Biochemist: The target is an EthD family reductase from Catalinimonas: MSKVVFIIFRKAGFSHEDCIAELRSDRHISIVSKVKGLNKEILNDVKPNANPNAPDAIGELWFDHDEAMTLAMSSPEMVAANEDASTFLDMEKTYAVMVDEYDNMG

The starting antibody Fv, with its heavy (HC) and light (LC) chains each numbered sequentially, is: VH: QVQLQETGGGLVQPGGSMKISCVTSGFSLDYALLSWVRQSPGKGLEWVAEIVIMGDDDTTYYAPSVKGRFTVSRDDSQNMVYLQMNNLRAEDTGIYYCAQLDLDPVALHYWGQGTTVTVSS VL: DIVLTQTPLTLPVSPGQRATISCRASQSLKVFGFTNFNWYQQKPGQPPKLLVHAVSNLASGVPARFSGSGSGTDFTLTIHPVEPEDFATYYCQQFRSTPWTFGGGTKLEIK

Predicted starting complex, target first:
């Protein structure tokens, strides 16, 4: 299993709660679900904290393996998902990383 | 070593049809992105179509200028990607390149030598 | 469609000089910390060859005299010093949204 991790910041003029509502909306979810090879999407709603640099959310898109993940991220369906996200996310501060996962307890 | 070779170009009359091929080697078509890019003196480089292959799940995409007239397909057993071109117009004339996106950089890293399609009476 | 505007269309330089080629996008190409913006070199009778990917990363085998820079909408390819084998046409390309588009090209010519 491979994943892309998104560090998500809300667009100016949106509250944290509004941003989470957009991410969880049927509109946004239906667009993201069209991304080929997607196994699951996880949204982590970041709890209130004093860190002024904290994101609003951490998103995860999961794929079977690296090739599926990279092809999906280059696809027009992902482009459509990014265009929708741009209406409620700060596209300058929000960023994504592909990660290797190590389970140090498993 | 990734290799791409286009074949099947030639002269065709307006309104005609032509199928060109891209012979692939040095990578698997099981998980790949291949683009057709054409080049003409008047328009330069123009992305035409692509196929995103995820196992048995193929998704194809087309530039507005060719949508509805061109179809991309593949044959894994022969390592071939095809571009079927119907209802050809003079503005479709050009050199057609098959190019493969390199996933680790996101760019058209590997290009064939091209095949020339001429749409003229 | 994202339009890429290259300037100049033709750039005469002498070997040993600095060449600067510009590409401007009609909208920002940055998406989630990535800017999928590439430069290609093409010599007559040959296919395009990848030169720079992700704004500033040189493709394998590309000499260090090539460099890419820029952000958002404004991008630059610099060649210093220009060598005789660098006289070619250079294209920028975006991979941000379909249709994927190329700039119109800049022909680097011997002065």
């Amino acid at each position: 299993m491979s994943k892309v991790v998104f560090i998500i910041f809300r667009k100016a003029g949106f509250s944290h709660e509004d941003c989470i509502a957009e991410l969880r909306s049927d509109r946004h979810i239906s667009i993201v679900s069209k991304v080929k090879g997607l196994n699951k999407e996880i949204l982590n709603d970041v709890k209130p904290n004093a860190n002024p640099n904290a994101p609003d959310a951490i998103g995860e898109l999961w794929f079977d393996h690296d090739e599926a993940m990279t092809l999906a991220m280059s696809s027009p369906e992902m482009v459509a998902a990014n265009e929708d996200a741009s209406t409620f996310l700060d596209m300058e501060k929000t960023y994504a990383v592909m990660v290797d996962e190590y389970d140090n307890m498993g | 070593q990734v290799q791409l070779q286009e074949t099947g170009g030639g002269l065709v009359q307006p309104g005609g049809s032509m199928k060109i091929s891209c012979v692939t080697s040095g990578f698997s078509l099981d998980y790949a992105l291949l683009s057709w890019v054409r080049q003409s003196p008047g328009k330069g480089l123009e992305w035409v179509a692509e196929i995103v292959i995820m196992g048995d799940d193929d998704t194809t995409y087309y530039a507005p200028s060719v949508k509805g007239r061109f179809t991309v397909s593949r044959d894994d057993s022969q390592n071939m990607v095809y571009l079927q071109m119907n209802n050809l117009r003079a503005e479709d004339t050009g050199i057609y390149y098959c190019a493969q996106l390199d996933l680790d950089p996101v760019a058209l890293h590997y290009w064939g030598q091209g095949t020339t399609v001429t749409v003229s009476s | 469609d994202i339009v890429l505007t290259q300037t100049p269309l033709t750039l005469p330089v002498s070997p040993g000089q600095r060449a600067t080629i510009s590409c401007r996008a009609s909208q920002s190409l940055k998406v989630f910390g990535f800017t999928n913006f590439n430069w290609y070199q093409q010599k007559p009778g040959q296919p395009p060859k990848l030169l720079v990917h992700a704004v500033s990363n040189l493709a394998s085998g590309v000499p260090a005299r090539f460099s890419g820079s820029g952000s958002g909408t404004d991008f630059t390819l610099t060649i210093h010093p220009v060598e005789p084998e660098d006289f070619a046409t250079y294209y920028c390309q975006q991979f941000r949204s379909t249709p994927w588009t190329f700039g119109g090209g800049t022909k680097l010519e011997i002065k």

Structural biologist: Every structure and binding outcome here is a prediction, with no affinity measurement behind it.

Biochemist: What do HC L33F, LC K30R and LC G33M do together?

Structural biologist: They are expected to hurt badly, leaving no reliable pose. Originally, LC K30 forms a salt bridge with target E92, while HC L33 and LC G33 only graze the target. Larger side chains may not fit there.

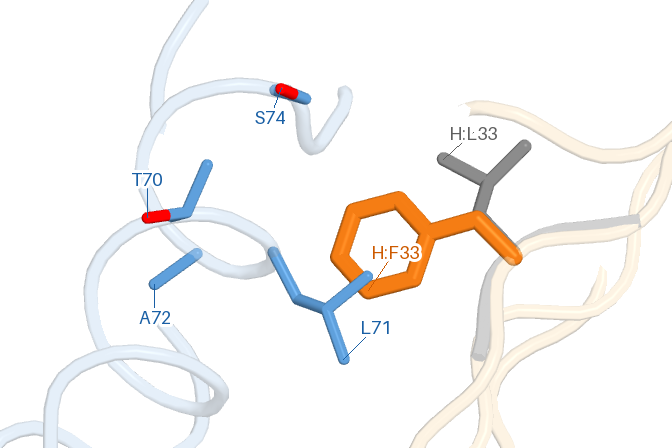
HC L33F overlaid on the earlier pose near target T70, L71 and S74, with the old side chain gray, the new orange and the target blue. Here and below, any dashes link polar atoms that lie close in one sampled model; the text follows the consensus of the predictions, so the two can differ.

Biochemist: And HC M54E with LC T98I?

Structural biologist: That variant is predicted to bind far more weakly and cannot be placed with confidence. HC M54 lies against target K36, A68, L71 and A72, and LC T98 against target P76. Glutamate may suit that mostly nonpolar patch poorly, though either mutation could be responsible.

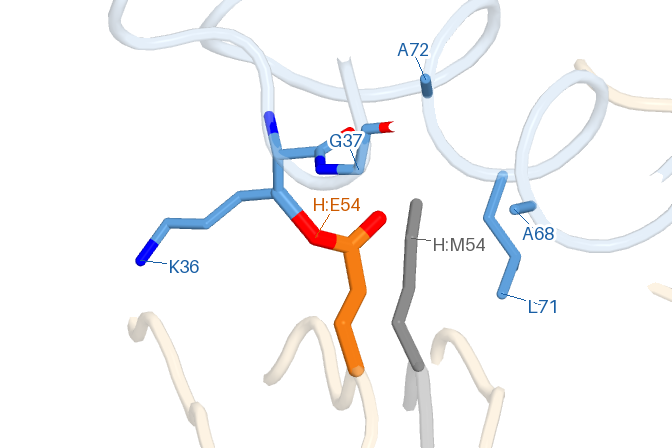
HC M54E with target K36, A68, L71 and A72.

Biochemist: What about HC Y31W, LC K30T and LC G33L?

Structural biologist: They are predicted to be deleterious, and the pose becomes uncertain. Tryptophan may crowd the site HC Y31 fills beside target H65, E67, A68 and L71, but threonine also removes the salt-bridging charge, and the glycine is again replaced.

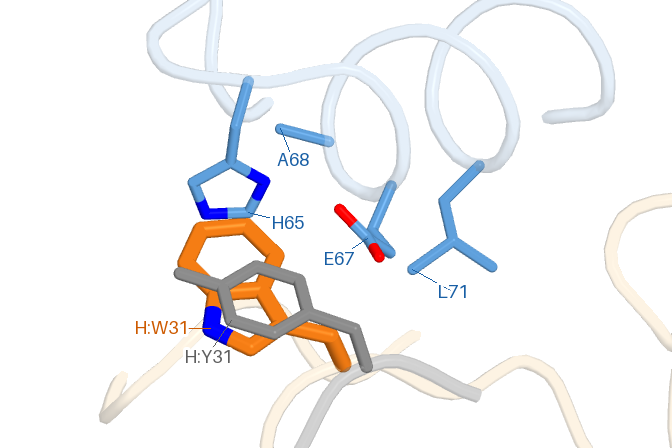
HC Y31W with target H65, E67, A68 and L71.

Biochemist: How do HC A32L, LC F32P and LC S97R fare?

Structural biologist: They are expected to hurt greatly, with no trustworthy pose. LC F32 nestles among target F6, N82, L89, M91, T94 and Y95, and hydrogen-bonds backbone to backbone with target A96. Proline lacks both the aromatic ring and an amide hydrogen, making it my main suspect, since the other two positions make only glancing contact.

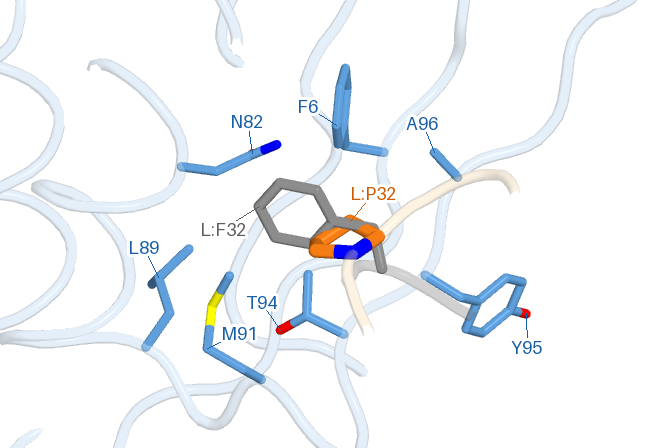
LC F32P with target F6, N82, M91 and A96.

Biochemist: What happens with LC V31I and LC R96Y?

Structural biologist: The variant is predicted to bind more tightly and becomes the baseline. Isoleucine keeps valine's contacts with target N82 and M91. Tyrosine gives up the salt bridge to target E83 and just brushes target V79, while HC Y31 loses target L71. These contacts don't explain the gain, but the salt bridge seems dispensable.

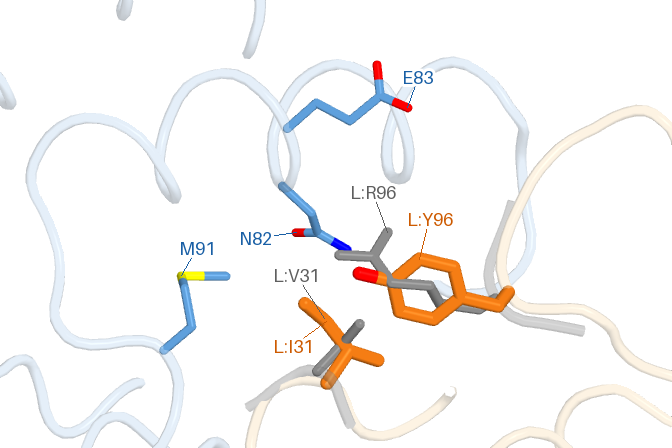
LC V31I and R96Y with target N82, E83 and M91.

Biochemist: And HC Y31N with HC I53F?

Structural biologist: The pair is predicted to be strongly deleterious, and no clear pose emerges. Asparagine may cover target H65 and A68 less well than tyrosine, or phenylalanine may be too bulky where isoleucine skims target L71.

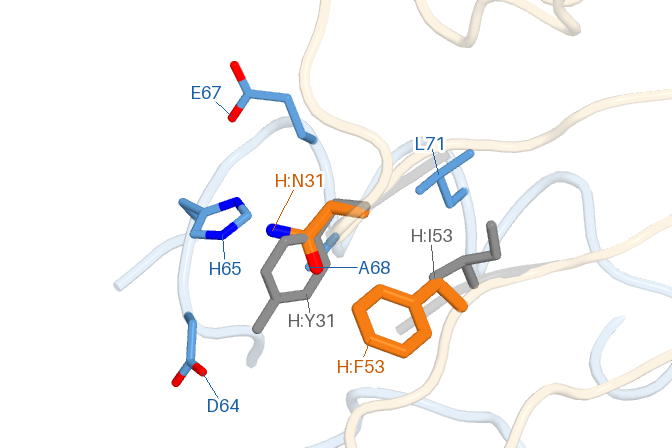
HC Y31N and I53F overlaid on the earlier pose near target H65, A68 and L71.

Biochemist: What does HC M54F do alone?

Structural biologist: It is predicted to be neutral, so methionine stays. The ring keeps the contacts with target K36, A68, L71 and A72 and adds G37, suggesting room for either hydrophobic residue.

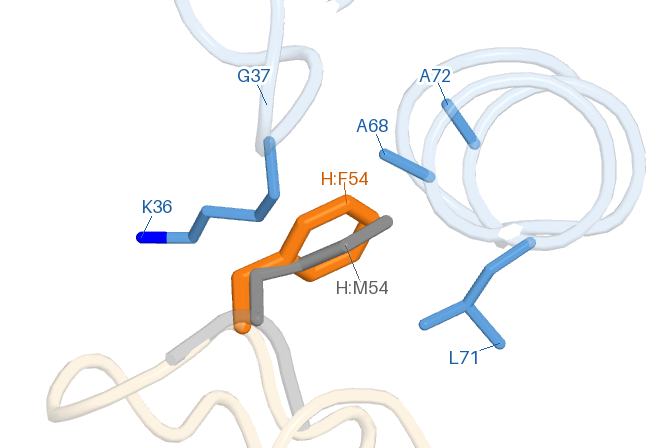
HC M54F with target K36, G37, A68, L71 and A72.

Biochemist: How about LC F32S and LC F34M?

Structural biologist: Binding is predicted to be much weaker, with no dependable pose. Serine probably leaves the pocket around target F6 and M91 largely empty, though the ring resting on target A96 is lost too.

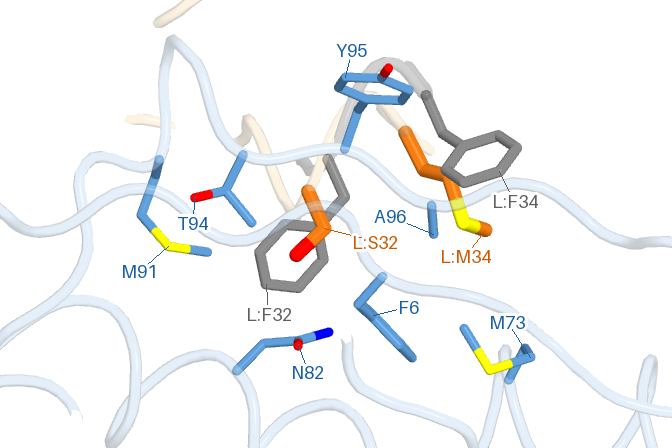
LC F32S and F34M with target F6, M91 and A96.

Biochemist: And HC P105I?

Structural biologist: It is expected to help greatly and joins the baseline. Neither residue steadily touches the target. Elsewhere, HC Y31 regains target L71, LC S97 settles against target V79, and HC M54 loses target A68. Removing proline's backbone constraint may let CDR-H3 sit better.

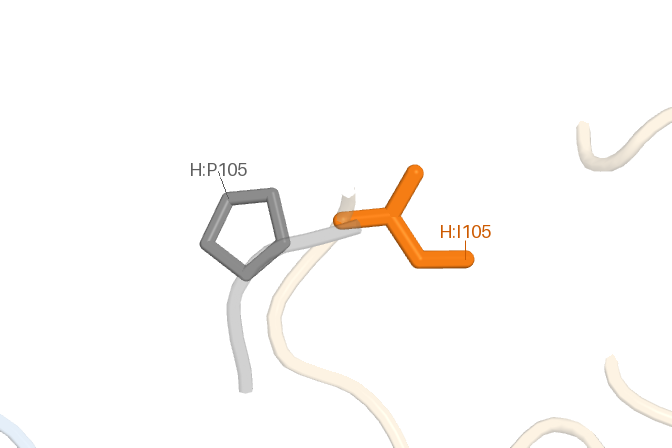
HC P105I, with the old binder overlaid on the new pose and no target residue close enough to draw.

Biochemist: What about LC F32Y?

Structural biologist: It is expected to make little difference and is not kept. Tyrosine preserves the packing and the backbone bond to target A96, adding a hydrogen bond to target N82. That bond may merely repay the cost of taking the hydroxyl out of water.

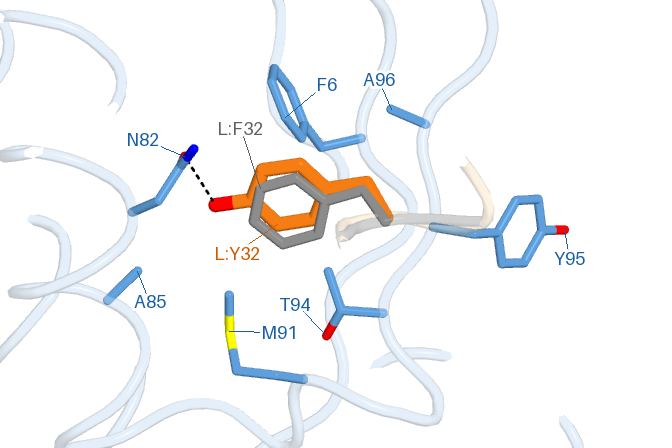
LC F32Y with target F6, N82, M91 and A96.

Biochemist: How do HC L33V, HC L103W and HC V106K fare?

Structural biologist: They are expected to hurt severely, and the pose is no longer credible. HC L103 fits against target E67, T70 and L71, where tryptophan may be too big. Lysine also puts charge where valine grazes target T70 and S74, so the cause is unresolved.

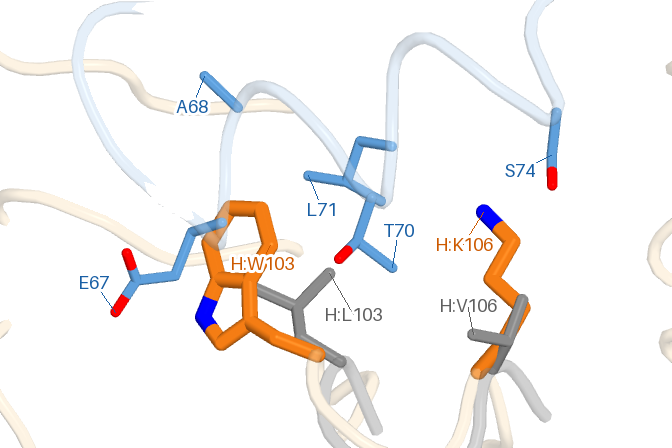
HC L103W and V106K with target E67, T70, L71 and S74.

Biochemist: And LC F32Y combined with LC F95N and LC T98N?

Structural biologist: This variant is predicted to bind more tightly, and all three carry forward. LC Y32 again bonds to target N82, LC N98 rests on target P76 as threonine did, and LC 95 makes no steady contact either way. Since F32Y alone is neutral, the gain probably involves one or both asparagines, though the contacts don't show how.

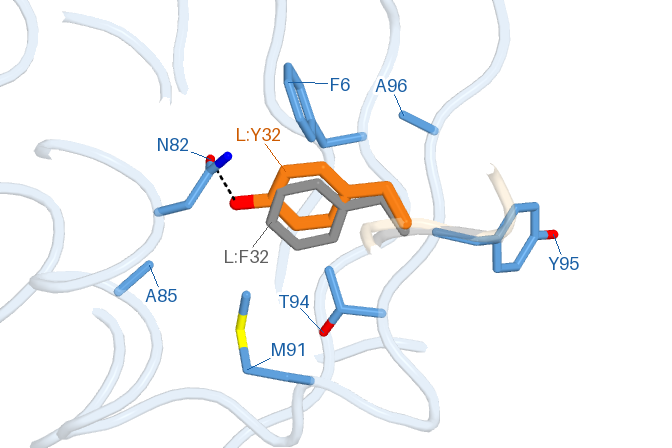
LC F32Y with target F6, N82, M91, Y95 and A96.

Biochemist: What of HC L33S, LC Y32N and LC Y96R?

Structural biologist: They are predicted to be deleterious. LC N32 keeps both hydrogen bonds but no longer packs against target N82, M91, T94 or Y95. Serine loosens the contact with target L71, arginine fails to restore its salt bridge, and LC F34 loses target M98. Hydrogen bonds apparently cannot make up for the lost packing.

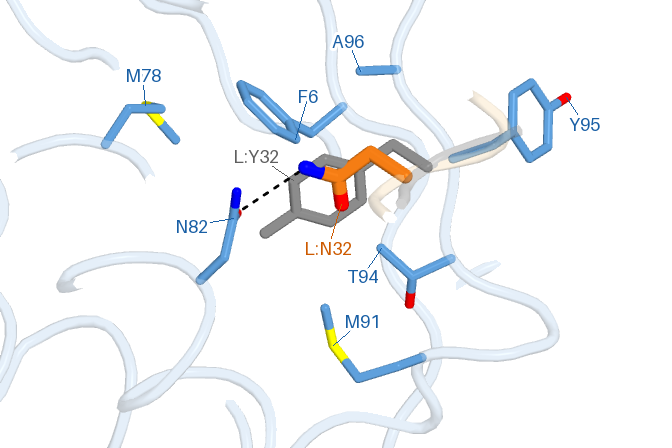
LC Y32N with target F6, N82, M91 and A96.

Biochemist: And HC Y31D, HC L103D and LC N98Y?

Structural biologist: Much weaker binding is predicted. HC D31 hydrogen-bonds to target H65 but lets go of E67, A68 and L71. HC D103 gains a backbone bond to target T70, yet loses L71 and sits near E67, where the like charges probably repel. LC Y98 still meets target P76, while HC Y61 and LC F34 each lose some packing.

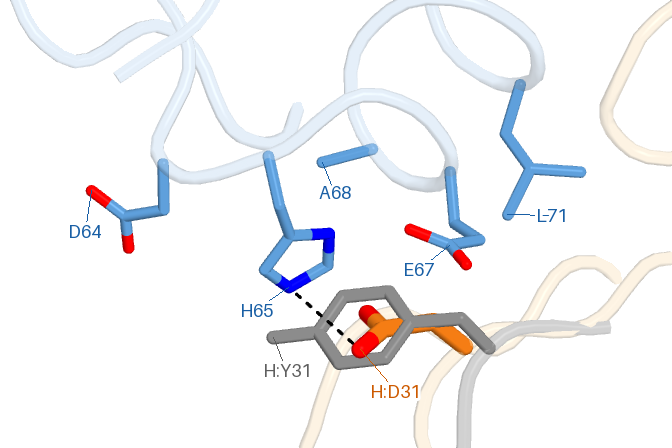
HC Y31D with target H65, E67, A68 and L71.

Biochemist: What does HC H109A do?

Structural biologist: It is predicted to be neutral, which fits a position with no steady target contact before or after. Histidine stays.

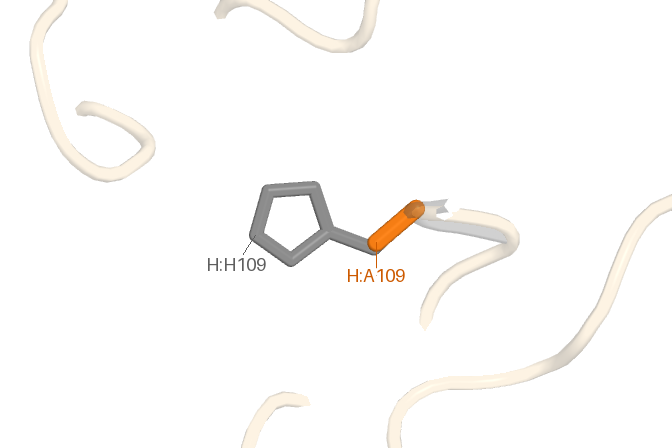
HC H109A, with no target residue close enough to draw.

Biochemist: How about HC L33K, LC Y32W and LC Y96F?

Structural biologist: They are expected neither to help nor to hurt, so the baseline stands. Lysine trades packing on target L71 for a hydrogen bond to S74. Tryptophan keeps both hydrogen bonds and reaches target A85 and L89 but loses Y95, suggesting the pocket accepts a larger ring. Phenylalanine, like tyrosine, only brushes target V79.

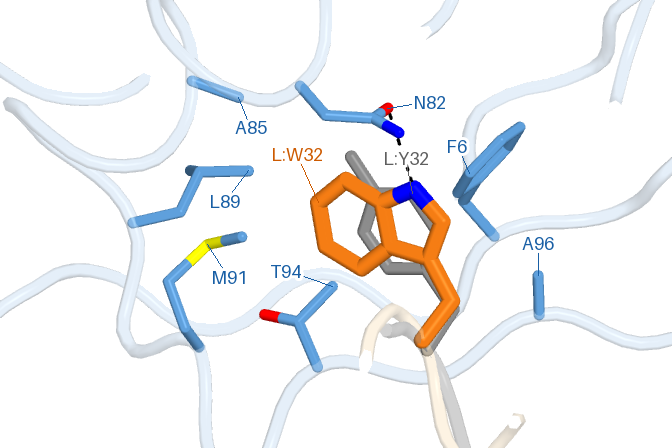
LC Y32W with target F6, N82, A85, L89 and A96.

Biochemist: And HC V52F, LC Y32M and LC S97Y?

Structural biologist: The set is predicted to be neutral and is not adopted. HC F52 extends from target L71 to S74 and S75. LC M32 keeps most of the packing and the backbone bond, and LC Y96 takes over hydrogen bonding to target N82. LC Y97 loosens the contact with target V79, while HC L33 loses target L71 and LC F34 loses target M98. Gains and losses may cancel.

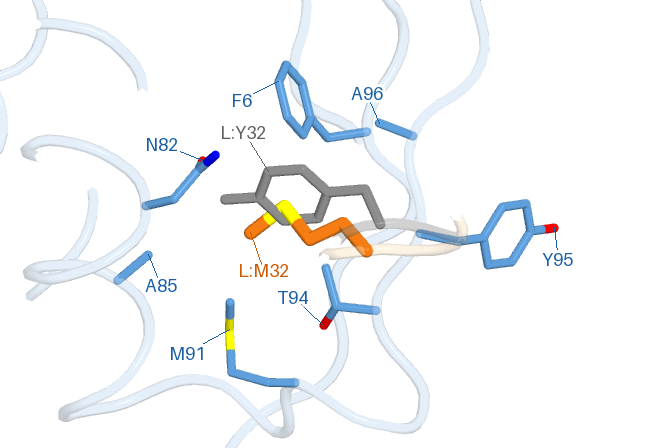
LC Y32M with target F6, N82, M91 and A96.

Biochemist: Which design is best overall?

Structural biologist: The one with HC P105I and LC V31I, F32Y, F95N, R96Y and T98N. It has a confidently modelled interface and is predicted to bind far more tightly than the start: VH: QVQLQETGGGLVQPGGSMKISCVTSGFSLDYALLSWVRQSPGKGLEWVAEIVIMGDDDTTYYAPSVKGRFTVSRDDSQNMVYLQMNNLRAEDTGIYYCAQLDLDIVALHYWGQGTTVTVSS VL: DIVLTQTPLTLPVSPGQRATISCRASQSLKIYGFTNFNWYQQKPGQPPKLLVHAVSNLASGVPARFSGSGSGTDFTLTIHPVEPEDFATYYCQQNYSNPWTFGGGTKLEIK

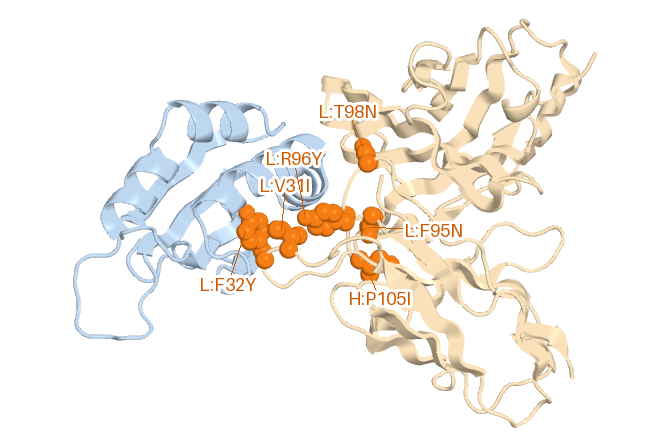
The final complex, with the target pale blue, the binder pale orange and the mutated side chains as orange spheres.

Biochemist: So what does this target want from a binder?

Structural biologist: The predictions favor a large aromatic or methionine at LC 32, filling the pocket by target F6, N82 and M91 and bonding through its backbone to target A96. Beside it, LC F34 covers target A96 and M98. They also favor largely nonpolar side chains around target L71: HC Y31, L33, V52 and L103, with methionine or phenylalanine at HC 54. HC Y61 and LC N98 cover target P76, the tyrosine also bonding to target E77. Away from the contacts, isoleucine is clearly preferred to proline at HC 105.

They argue against proline or small polar residues at LC 32, acidic residues near target E67 and L71, and bulk at LC 33, although each warning comes from mutations made in combination.